Mutating an antibody Fv against ribosomal protein uL22

The target, large ribosomal subunit protein uL22 from Planctomycetota: MPYTNVHRGARISPQKARLVADLIRGKTVADALTALEISKKRAAVFVRNALLAAQNNADQAEANLRRLVVTDARVDAGPTMKRWQPKDRGRAHPILKRTSHITISVDEK

The starting Fv: VH: EVQLQQSGAELARPGASVKLSCKASGYIFDFAEMQWVKQRPGQGLEWIGAILPNSGRARYIQNFKGKATLTADKSSSTAYMQLSSLASEDSAVYYCARPDYDYYYGGLAYWGQGTSVTVSS VL: DIVMTQSPASLSMAIGEKVTIRCITSTDSGTPANWYQQKPGEPPKLLISEIGIRAPGVPSRFSSSGYGTDFVFTIENMLSEDVADYYCLQEYKRLYTFGGGTKLEIK

Backbone model:
């Protein structure tokens, strides 16, 4: 039975988050955390937090934590937020701030 | 390199409490269960319990429920064990240990140096 | 709670002899026992993992076997450096139990 966490509304674009999520799919939790620590990408923080939350769900269900493998790591687009940057001519330029929903599932191997 | 550094020897009176520490380095503290083991002088090893720092949840073998309380401080990467209502049978060396999370190795691969607790009247 | 019975409690062996230590559990946990060595004044050291693989740096003369509730630890060709206490450990439902230990000495 997989143990899943969804980190909703992460302040990172889905394209950037997917690159990091793809790195950990299929790894043990230990190897996944090592890969995320080595990665210097900003998305790694969001993915790591989702992974640790999935481990917490597995722990609550009394799963064998030593046998956990990342069985799913996917990113869905979250809300896009509009922000306005001031300009010299009294006009603002829209800035689009993308968000992501990061889903991490772990299960006993 | 994984290292577990335990606090120094404790001398305590009967009925008192002591709090032992185990400072971890060289790995992601939050993810790995910290386990605790007792060894009385000249006797064998006795498993006490474990705590997952990520969740703060602890598990104990029956004999240590009410005797030992496990906690963890994620910000300092330090696990703690408090022993309450000390008696002479609590005089022992206490180890912290961490399992190997490489699924090819298993078992308690990493050990602290031990903390001696002496309970005397 | 698992009851773990380790035998013998003590053993005297000559250099070069085969050492055999046995652990029997009250419950089949589905995983093999893992094995530890402890020398005086030192913490225990993992020798053989719960998957039957020697820990890094452990000589090939150390091995283990068994399944279910009956586990055997073996040292081929006893050396003087093998004088120590030995323990088995098994996990069941995320609780752990050590065997009572075996003191190994040179004859």
């Amino acid at each position: 039975m997989p143990y899943t966490n969804v980190h909703r509304g992460a302040r990172i674009s889905p394209q950037k988050a997917r690159l990091v999520a793809d790195l950990i799919r299929g790894k043990t939790v230990a190897d996944a955390l090592t890969a995320l620590e080595i990665s210097k990408k900003r998305a790694a923080v969001f993915v790591r937090n989702a992974l640790l939350a999935a481990q917490n769900n597995a722990d609550q269900a009394e799963a064998n934590l030593r046998r956990l493998v990342v069985t799913d790591a996917r990113v869905d687009a979250g809300p896009t937020m509009k922000r306005w940057q001031p300009k010299d001519r009294g006009r603002a330029h829209p800035i689009l701030k993308r968000t992501s929903h990061i889903t991490i599932s772990v299960d006993e191997k | 390199e994984v290292q577990l550094q335990q606090s120094g020897a404790e001398l305590a009176r009967p009925g008192a409490s002591v709090k032992l520490s185990c400072k971890a380095s060289g790995y992601i503290f939050d993810f790995a269960e910290m386990q605790w083991v007792k060894q009385r002088p000249g006797q064998g090893l006795e498993w006490i319990g474990a705590i997952l720092p990520n969740s703060g949840r602890a598990r104990y073998i029956q004999n240590f429920k009410g005797k030992a309380t496990l906690t963890a401080d994620k910000s300092s990467s330090t696990a703690y064990m408090q022993l309450s209502s000390l008696a002479s049978e609590d005089s022992a060396v206490y180890y912290c240990a961490r399992p190997d999370y490489d699924y090819y190795y298993g078992g308690l691969a990493y050990w602290g140096q031990g903390t001696s607790v002496t309970v005397s009247s | 709670d698992i009851v773990m019975t380790q035998s013998p409690a003590s053993l005297s062996m000559a250099i070069g002899e085969k050492v055999t230590i046995r652990c029997i559990t009250s419950t089949d946990s589905g995983t093999p026992a893992n094995w530890y060595q402890q020398k005086p004044g030192e913490p225990p050291k993992l020798l053989i993992s719960e998957i039957g693989i020697r820990a890094p740096g452990v000589p090939s003369r150390f091995s283990s076997s068994g399944y279910g509730t009956d586990f055997v630890f073996t040292i081929e060709n006893m050396l003087s450096e093998d004088v120590a206490d030995y323990y088995c450990l098994q996990e069941y439902k995320r609780l752990y139990t050590f065997g009572g230990g075996t003191k190994l000495e040179i004859k």

The site is largely helical, with nonpolar side chains such as Ala30, Leu33 and Leu65, polar Gln55, acidic Asp59 and Glu62, and basic Arg66 and Arg67. Target residues carry no prefix, while H: and L: mark the binder's heavy and light chains, each numbered sequentially. All structures and changes in binding here are predictions, not measurements. Each trial mutates the best design so far, called the working design, and is compared with it.

1. H:R57P replaces a CDR-H2 arginine that forms a salt bridge with Asp59 and hydrogen bonds with Asn56 and Gln60, while H:G106Y enlarges a CDR-H3 glycine grazing Arg66. Is the predicted effect on affinity enhancing, neutral or detrimental? Strongly detrimental. No reliable pose emerges. Proline may distort its loop, or tyrosine may not fit where glycine sat.

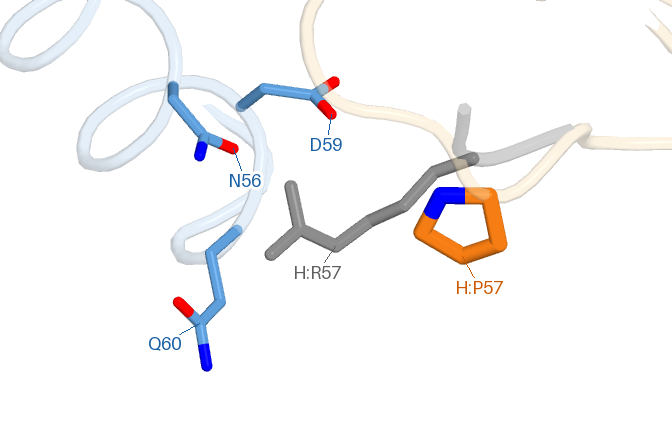
H:R57P overlaid on the earlier pose, with the old side chain gray, the new one orange, and target Asn56, Asp59 and Gln60 blue. The close-ups each come from a single predicted structure, whose polar contacts are dashed; the discussion ignores those that don't recur across predictions.

2. In CDR-H1, H:Ile28 rests against Leu33 and Glu37, while H:Phe31 covers Ala30 and Leu33 and hydrogen-bonds to Gln55 through its backbone. Do H:I28V and H:F31D sacrifice binding strength? Yes, predicted strength falls sharply. The Fv cannot be placed with confidence. Burying a carboxylate against a nonpolar patch is probably costly, though the shorter valine may contribute.

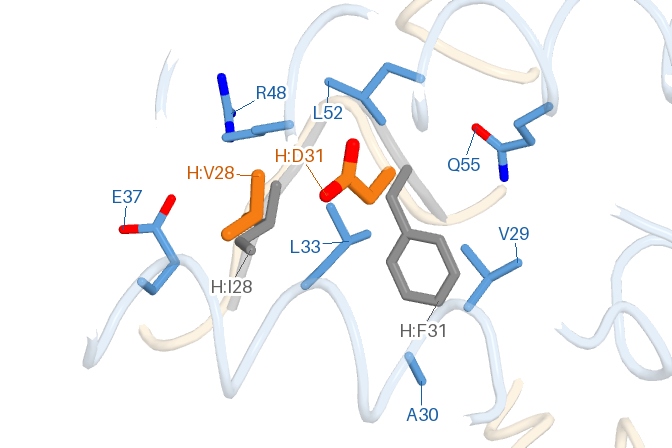
H:F31D and H:I28V overlaid on the earlier pose, near Ala30, Leu33, Glu37 and Gln55.

3. H:F31H changes the ring over Ala30 and Leu33, and H:N54I replaces a CDR-H2 asparagine hydrogen-bonded to Gln55 and the Leu52 backbone. True or false: this costs some binding. True, much predicted binding is lost. The pose is uncertain, plausibly because histidine is more polar than phenylalanine and isoleucine's side chain cannot form hydrogen bonds.

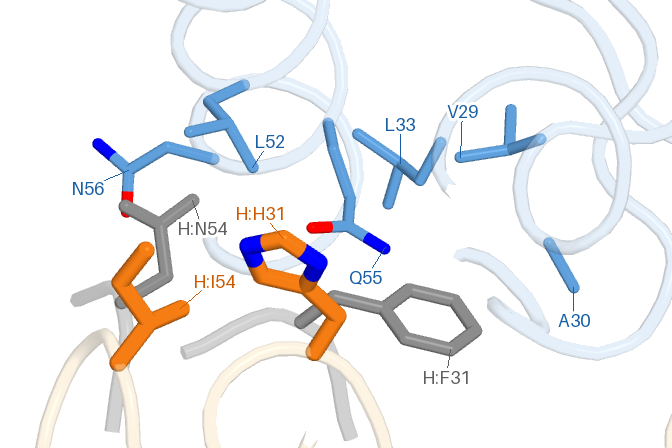
H:F31H and H:N54I with Ala30, Leu33, Leu52 and Gln55.

4. H:F31L puts an aliphatic side chain where phenylalanine meets Ala30 and Leu33, and L:T31E adds charge at a CDR-L1 position brushing Arg67. Does modelled affinity rise, hold or fall? It falls steeply. No dependable complex is found. Leucine may be the wrong shape despite being nonpolar, or the light chain may need its threonine.

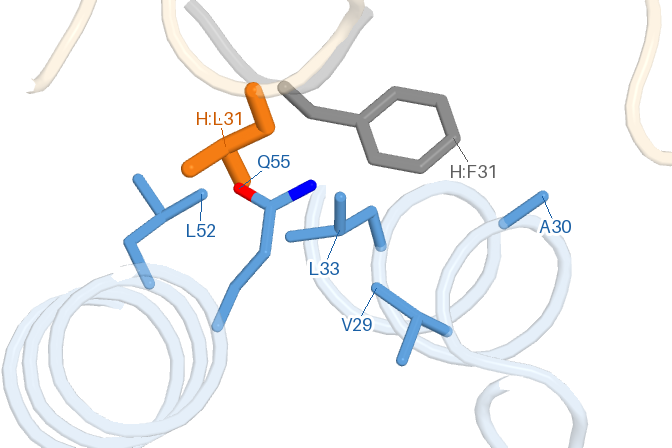
H:F31L overlaid on the earlier pose, near Val29, Ala30 and Leu33.

5. L:Glu50 in CDR-L2 and L:Glu91 in CDR-L3 each form a salt bridge with Arg66. Do L:E50M and L:E91V give up binding strength? Yes, a great deal in the prediction. The binder finds no convincing position, probably because two neutral side chains leave Arg66 without its countercharges.

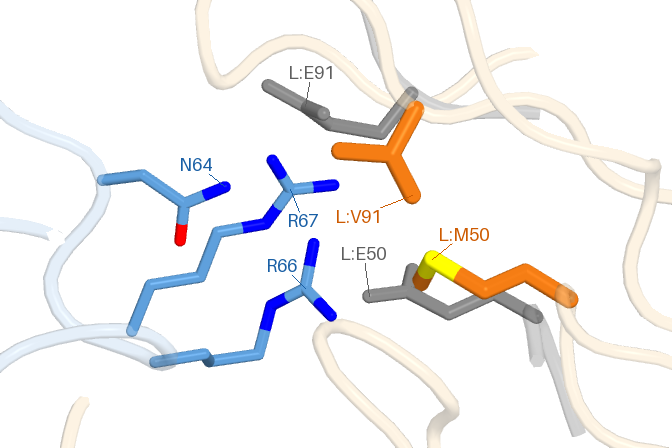
L:E50M and L:E91V overlaid on the earlier pose, near Asn64, Arg66 and Arg67.

6. In CDR-L3, L:Arg94 pairs with Asp59 and lies against Glu62 and Leu65, while L:Tyr96 hydrogen-bonds to Arg66. True or false: L:R94G with L:Y96F weakens binding. True, and the computed loss is large. No trustworthy pose remains. Removing either the arginine side chain or the tyrosine hydroxyl could be responsible.

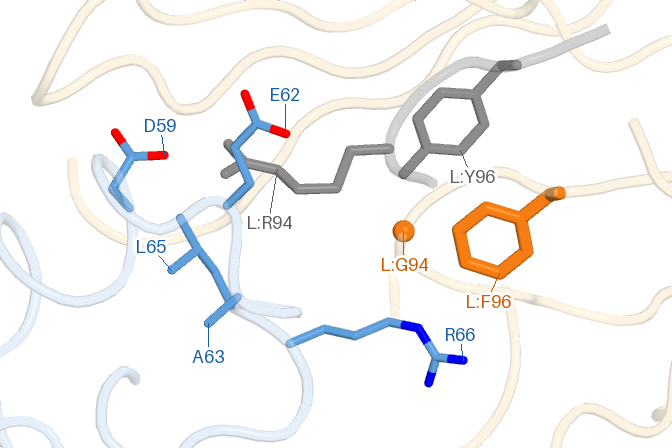
L:R94G and L:Y96F with Asp59, Glu62, Leu65 and Arg66.

7. H:F31V shrinks the residue on Ala30 and Leu33, and H:R57I removes the arginine bonded to Asn56, Asp59 and Gln60. Is the expected effect on affinity enhancing, neutral or detrimental? Enhancing, and both mutations enter the working design. H:Val31 keeps the old contacts and also nestles against Val29 and Gln55, while H:Ile57 leans on Asp59 and Gln60. H:Ile28 reaches Ala30, and H:Arg59 gains a hydrogen bond to the Asp59 backbone as L:Arg94 loses one. Compact, branched side chains may seat these loops more snugly, though neither mutation can be credited alone.

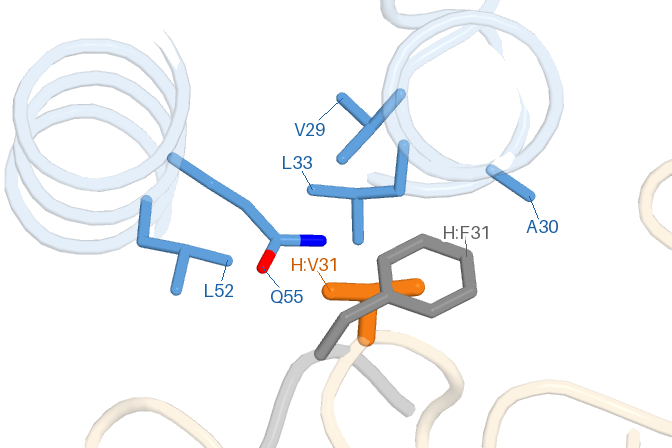
H:F31V with Val29, Ala30, Leu33 and Gln55.

8. In CDR-H3, H:Pro99 touches Arg66, and H:Tyr104 has no lasting target contact. Do H:P99A and H:Y104G sacrifice binding strength? No, predicted strength improves, and both are carried forward. H:Ala99 still touches Arg66, and H:Gly104 makes no steady contact. H:Glu33 picks up Leu65, while L:Glu50 loses a salt bridge to Arg67. These contacts do not clearly explain the gain; a less bulky, more flexible loop may settle better.

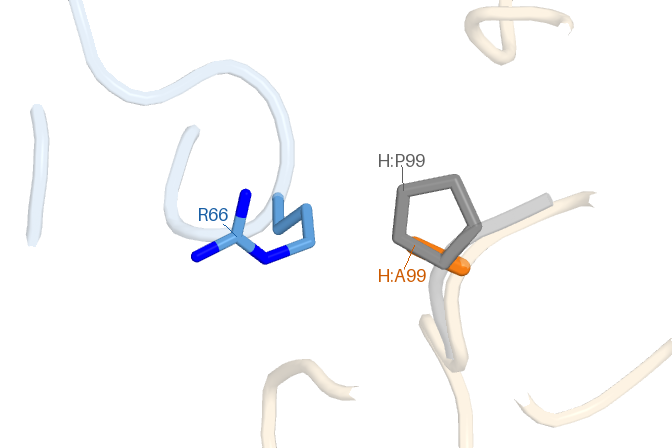
H:P99A beside Arg66.

9. H:Y103R changes a CDR-H3 tyrosine with no steady contact in the working design, and H:G106E puts an acid where glycine grazes Arg66. True or false: the pair costs binding. True, predicted binding drops greatly. H:Arg103 stays clear of the target, while H:Glu106 forms salt bridges with Arg66 and Arg67, and L:Glu50 switches from Arg66 to Arg67. The new bridges may displace a better pairing, or the loop may need glycine here.

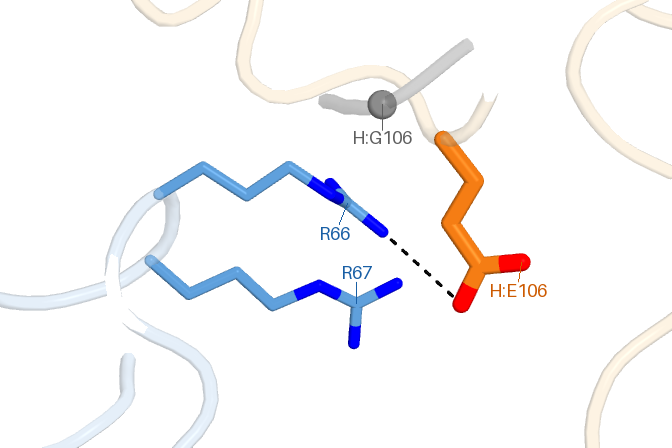
H:G106E with Arg66 and Arg67.

10. H:Gly107 in CDR-H3 makes no regular contact, and L:Ile51 in CDR-L2 just reaches Arg67. Do H:G107N and L:I51T raise, preserve or lower modelled affinity? They lower it. H:Asn107 skims Arg66, and L:Thr51 has no steady partner. The likelier cost is indirect, as H:Arg59 loses its salt bridge to Asp59 and L:Tyr96 its hydrogen bond to Arg66.

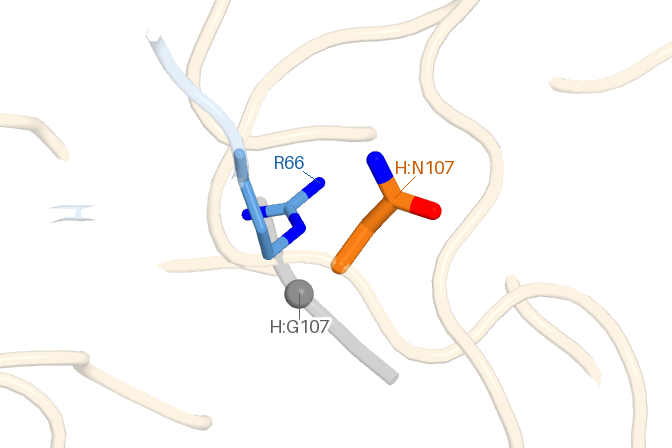
H:G107N beside Arg66.

11. H:S55T adds a methyl group to a CDR-H2 serine hydrogen-bonded to Asp59, and L:T31L replaces the threonine brushing Arg67. Is binding strength sacrificed? Yes, the predicted loss is severe. The complex has no reliable geometry. Threonine keeps a hydroxyl but may crowd Asp59, and the light-chain position, also changed in trial 4, remains a suspect.

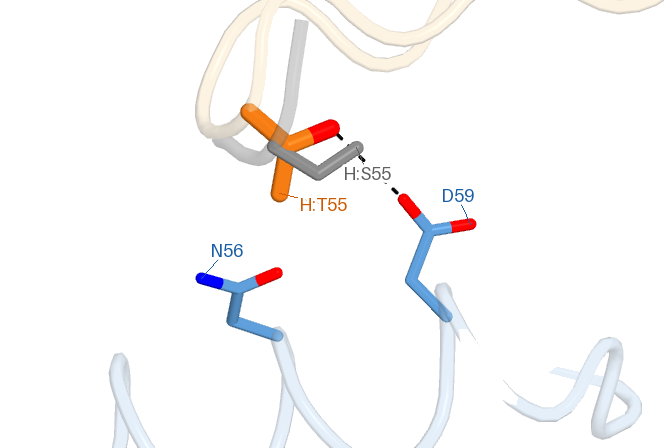
H:S55T with Asn56 and Asp59.

12. H:Val31 sits against Val29, Ala30, Leu33 and Gln55, while H:Arg59 in CDR-H2 forms salt bridges with Asp59 and Glu62. True or false: H:V31H with H:R59N loses binding. True, by a wide computed margin. No pose is convincing. Histidine may fit the nonpolar patch poorly, and short, neutral asparagine cannot pair with two acids as arginine does.

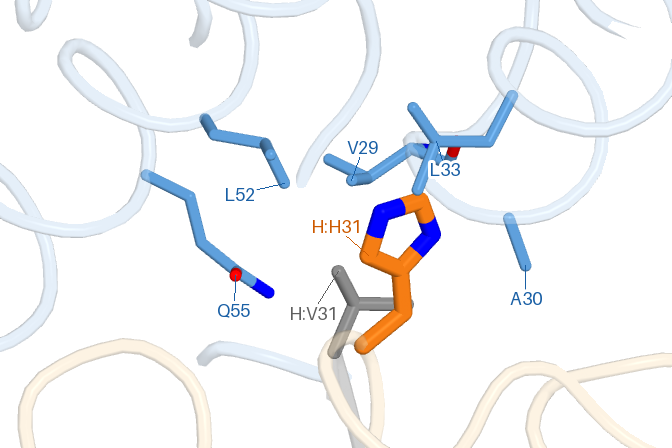
H:V31H overlaid on the earlier pose, near Val29, Ala30, Leu33 and Gln55.

13. H:V31F restores phenylalanine where valine touches Val29, Ala30, Leu33 and Gln55, and L:A55L enlarges a CDR-L2 residue with no steady contact. Is the predicted effect on affinity enhancing, neutral or detrimental? Heavily detrimental. H:Phe31 keeps Ala30, Leu33 and the backbone bond to Gln55 but misses Val29. H:Ile28 leaves Ala30, and H:Ala99 and L:Tyr96 lose their interactions with Arg66. The ring may shift the whole Fv, although the leucine could share the blame.

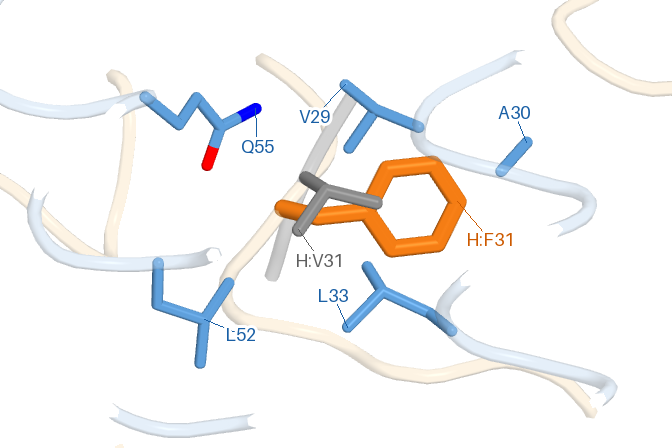
H:V31F with Val29, Ala30, Leu33 and Gln55.

14. H:R59K swaps the base that spans Asp59 and Glu62, and L:E50Y replaces the acid paired with Arg66. Does binding strength suffer? Yes, it is predicted to be far lower. H:Lys59 holds only Glu62, L:Tyr50 hydrogen-bonds to Arg67 instead, and H:Ile28 slips off Ala30. The missing salt bridges to Asp59 and Arg66 are the likely cost.

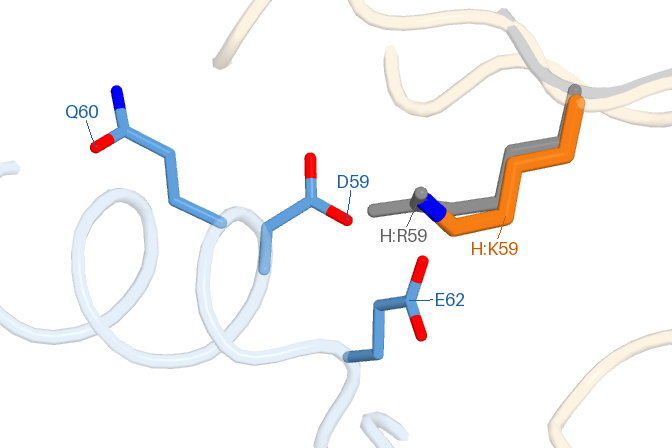
H:R59K with Asp59, Gln60 and Glu62.

15. H:V31P alters the valine on Val29, Ala30, Leu33 and Gln55, and H:Y105T trims a CDR-H3 tyrosine with no stable contact. True or false: some binding is lost. True, modelled binding is much weaker. H:Pro31 touches Leu33 and Leu52 and keeps the backbone bond to Gln55, while H:Thr105 finds no partner. Val29 and Ala30 lose their contact with this position, and Ala30 also loses H:Ile28, suggesting that covering this end of the patch matters.

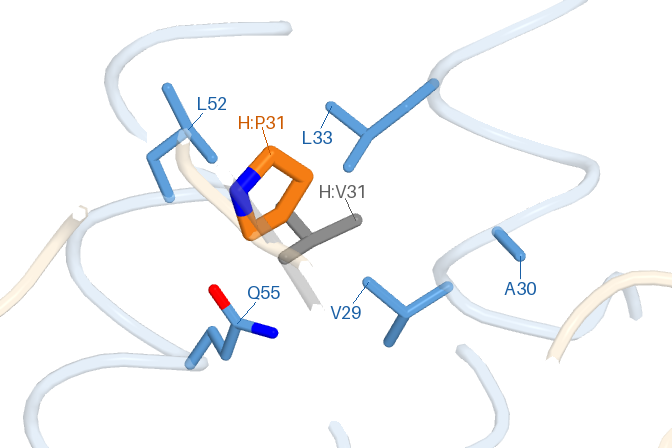
H:V31P with Val29, Ala30, Leu33 and Leu52.

16. H:V31T exchanges a methyl for a hydroxyl against Val29, Ala30 and Leu33, and H:A99D puts an acid where alanine touches Arg66. Should affinity improve, hold or decline? It is predicted to decline sharply. The binder cannot be confidently positioned. Threonine matches valine's shape but may be too polar, and aspartate may lack room despite its complementary charge.

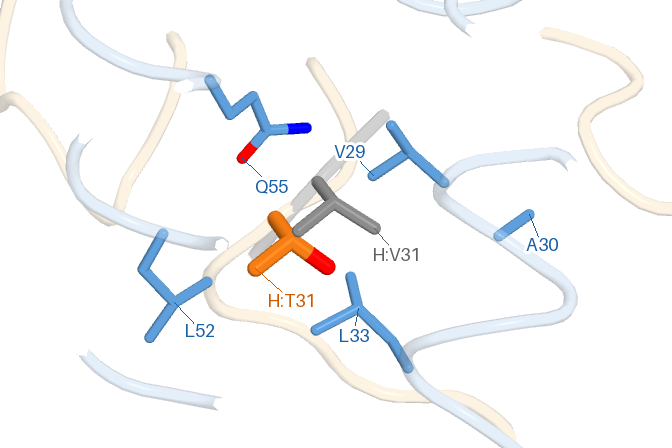
H:V31T with Val29, Ala30, Leu33 and Gln55.

17. H:V31N brings an amide to valine's place on Val29, Ala30 and Leu33, and H:L52V shortens a CDR-H2 leucine touching Gln55, Asp59 and Leu65. Do they sacrifice binding strength? Yes, expected strength drops markedly. No credible pose results, perhaps because both mutations take nonpolar surface out of the interface.

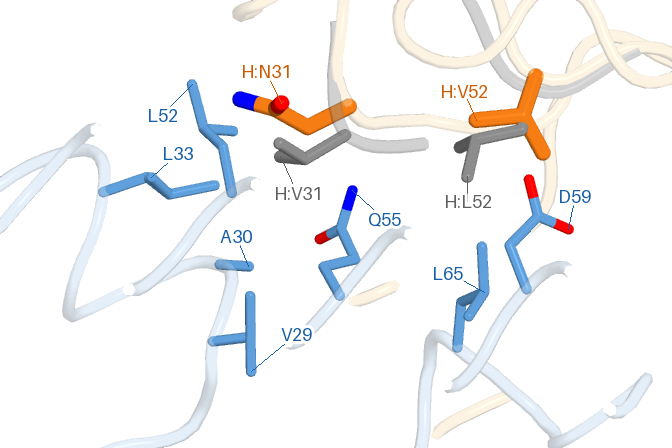
H:V31N and H:L52V with Ala30, Leu33, Gln55, Asp59 and Leu65.

The best design comes from trial 8 and carries H:F31V, H:R57I, H:P99A and H:Y104G. It is predicted to bind far better than the starting Fv, with a confidently modelled interface.

Its sequence: VH: EVQLQQSGAELARPGASVKLSCKASGYIFDVAEMQWVKQRPGQGLEWIGAILPNSGIARYIQNFKGKATLTADKSSSTAYMQLSSLASEDSAVYYCARADYDYGYGGLAYWGQGTSVTVSS VL: DIVMTQSPASLSMAIGEKVTIRCITSTDSGTPANWYQQKPGEPPKLLISEIGIRAPGVPSRFSSSGYGTDFVFTIENMLSEDVADYYCLQEYKRLYTFGGGTKLEIK

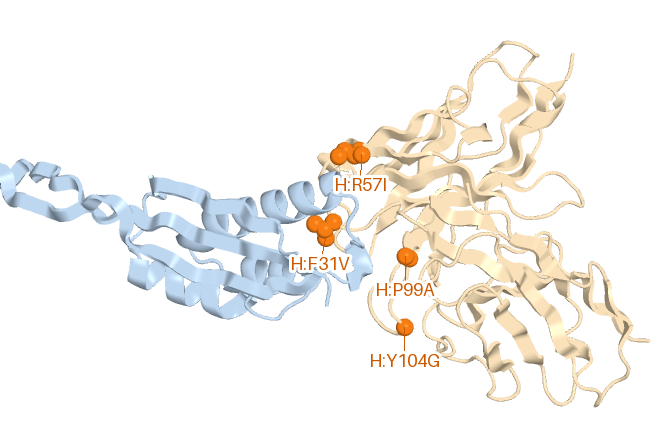
The final complex, with the target pale blue, the binder pale orange and the side chains that differ from the start as orange spheres.

Because every trial pairs two mutations, preferences at single positions are inferences. On Val29, Ala30 and Leu33, the predictions favor compact, nonpolar H:Val31, supported by H:Ile28. In CDR-H2 they favor aliphatic H:Leu52 against Gln55, Asp59 and Leu65 and H:Ile57 against Gln60, with small polar H:Asn54 and H:Ser55 supplying hydrogen bonds.

Around Asp59 and Glu62, the predictions favor the long, basic side chains of H:Arg59 and L:Arg94. At Arg66 they favor the charge of L:Glu50, the hydroxyl of L:Tyr96, and packing from H:Ala99 and H:Tyr101. They disfavor bulk, polarity or proline in place of H:Val31, larger residues at H:Gly106 and H:Gly107, and new salt bridges that come at the expense of those already holding Arg66.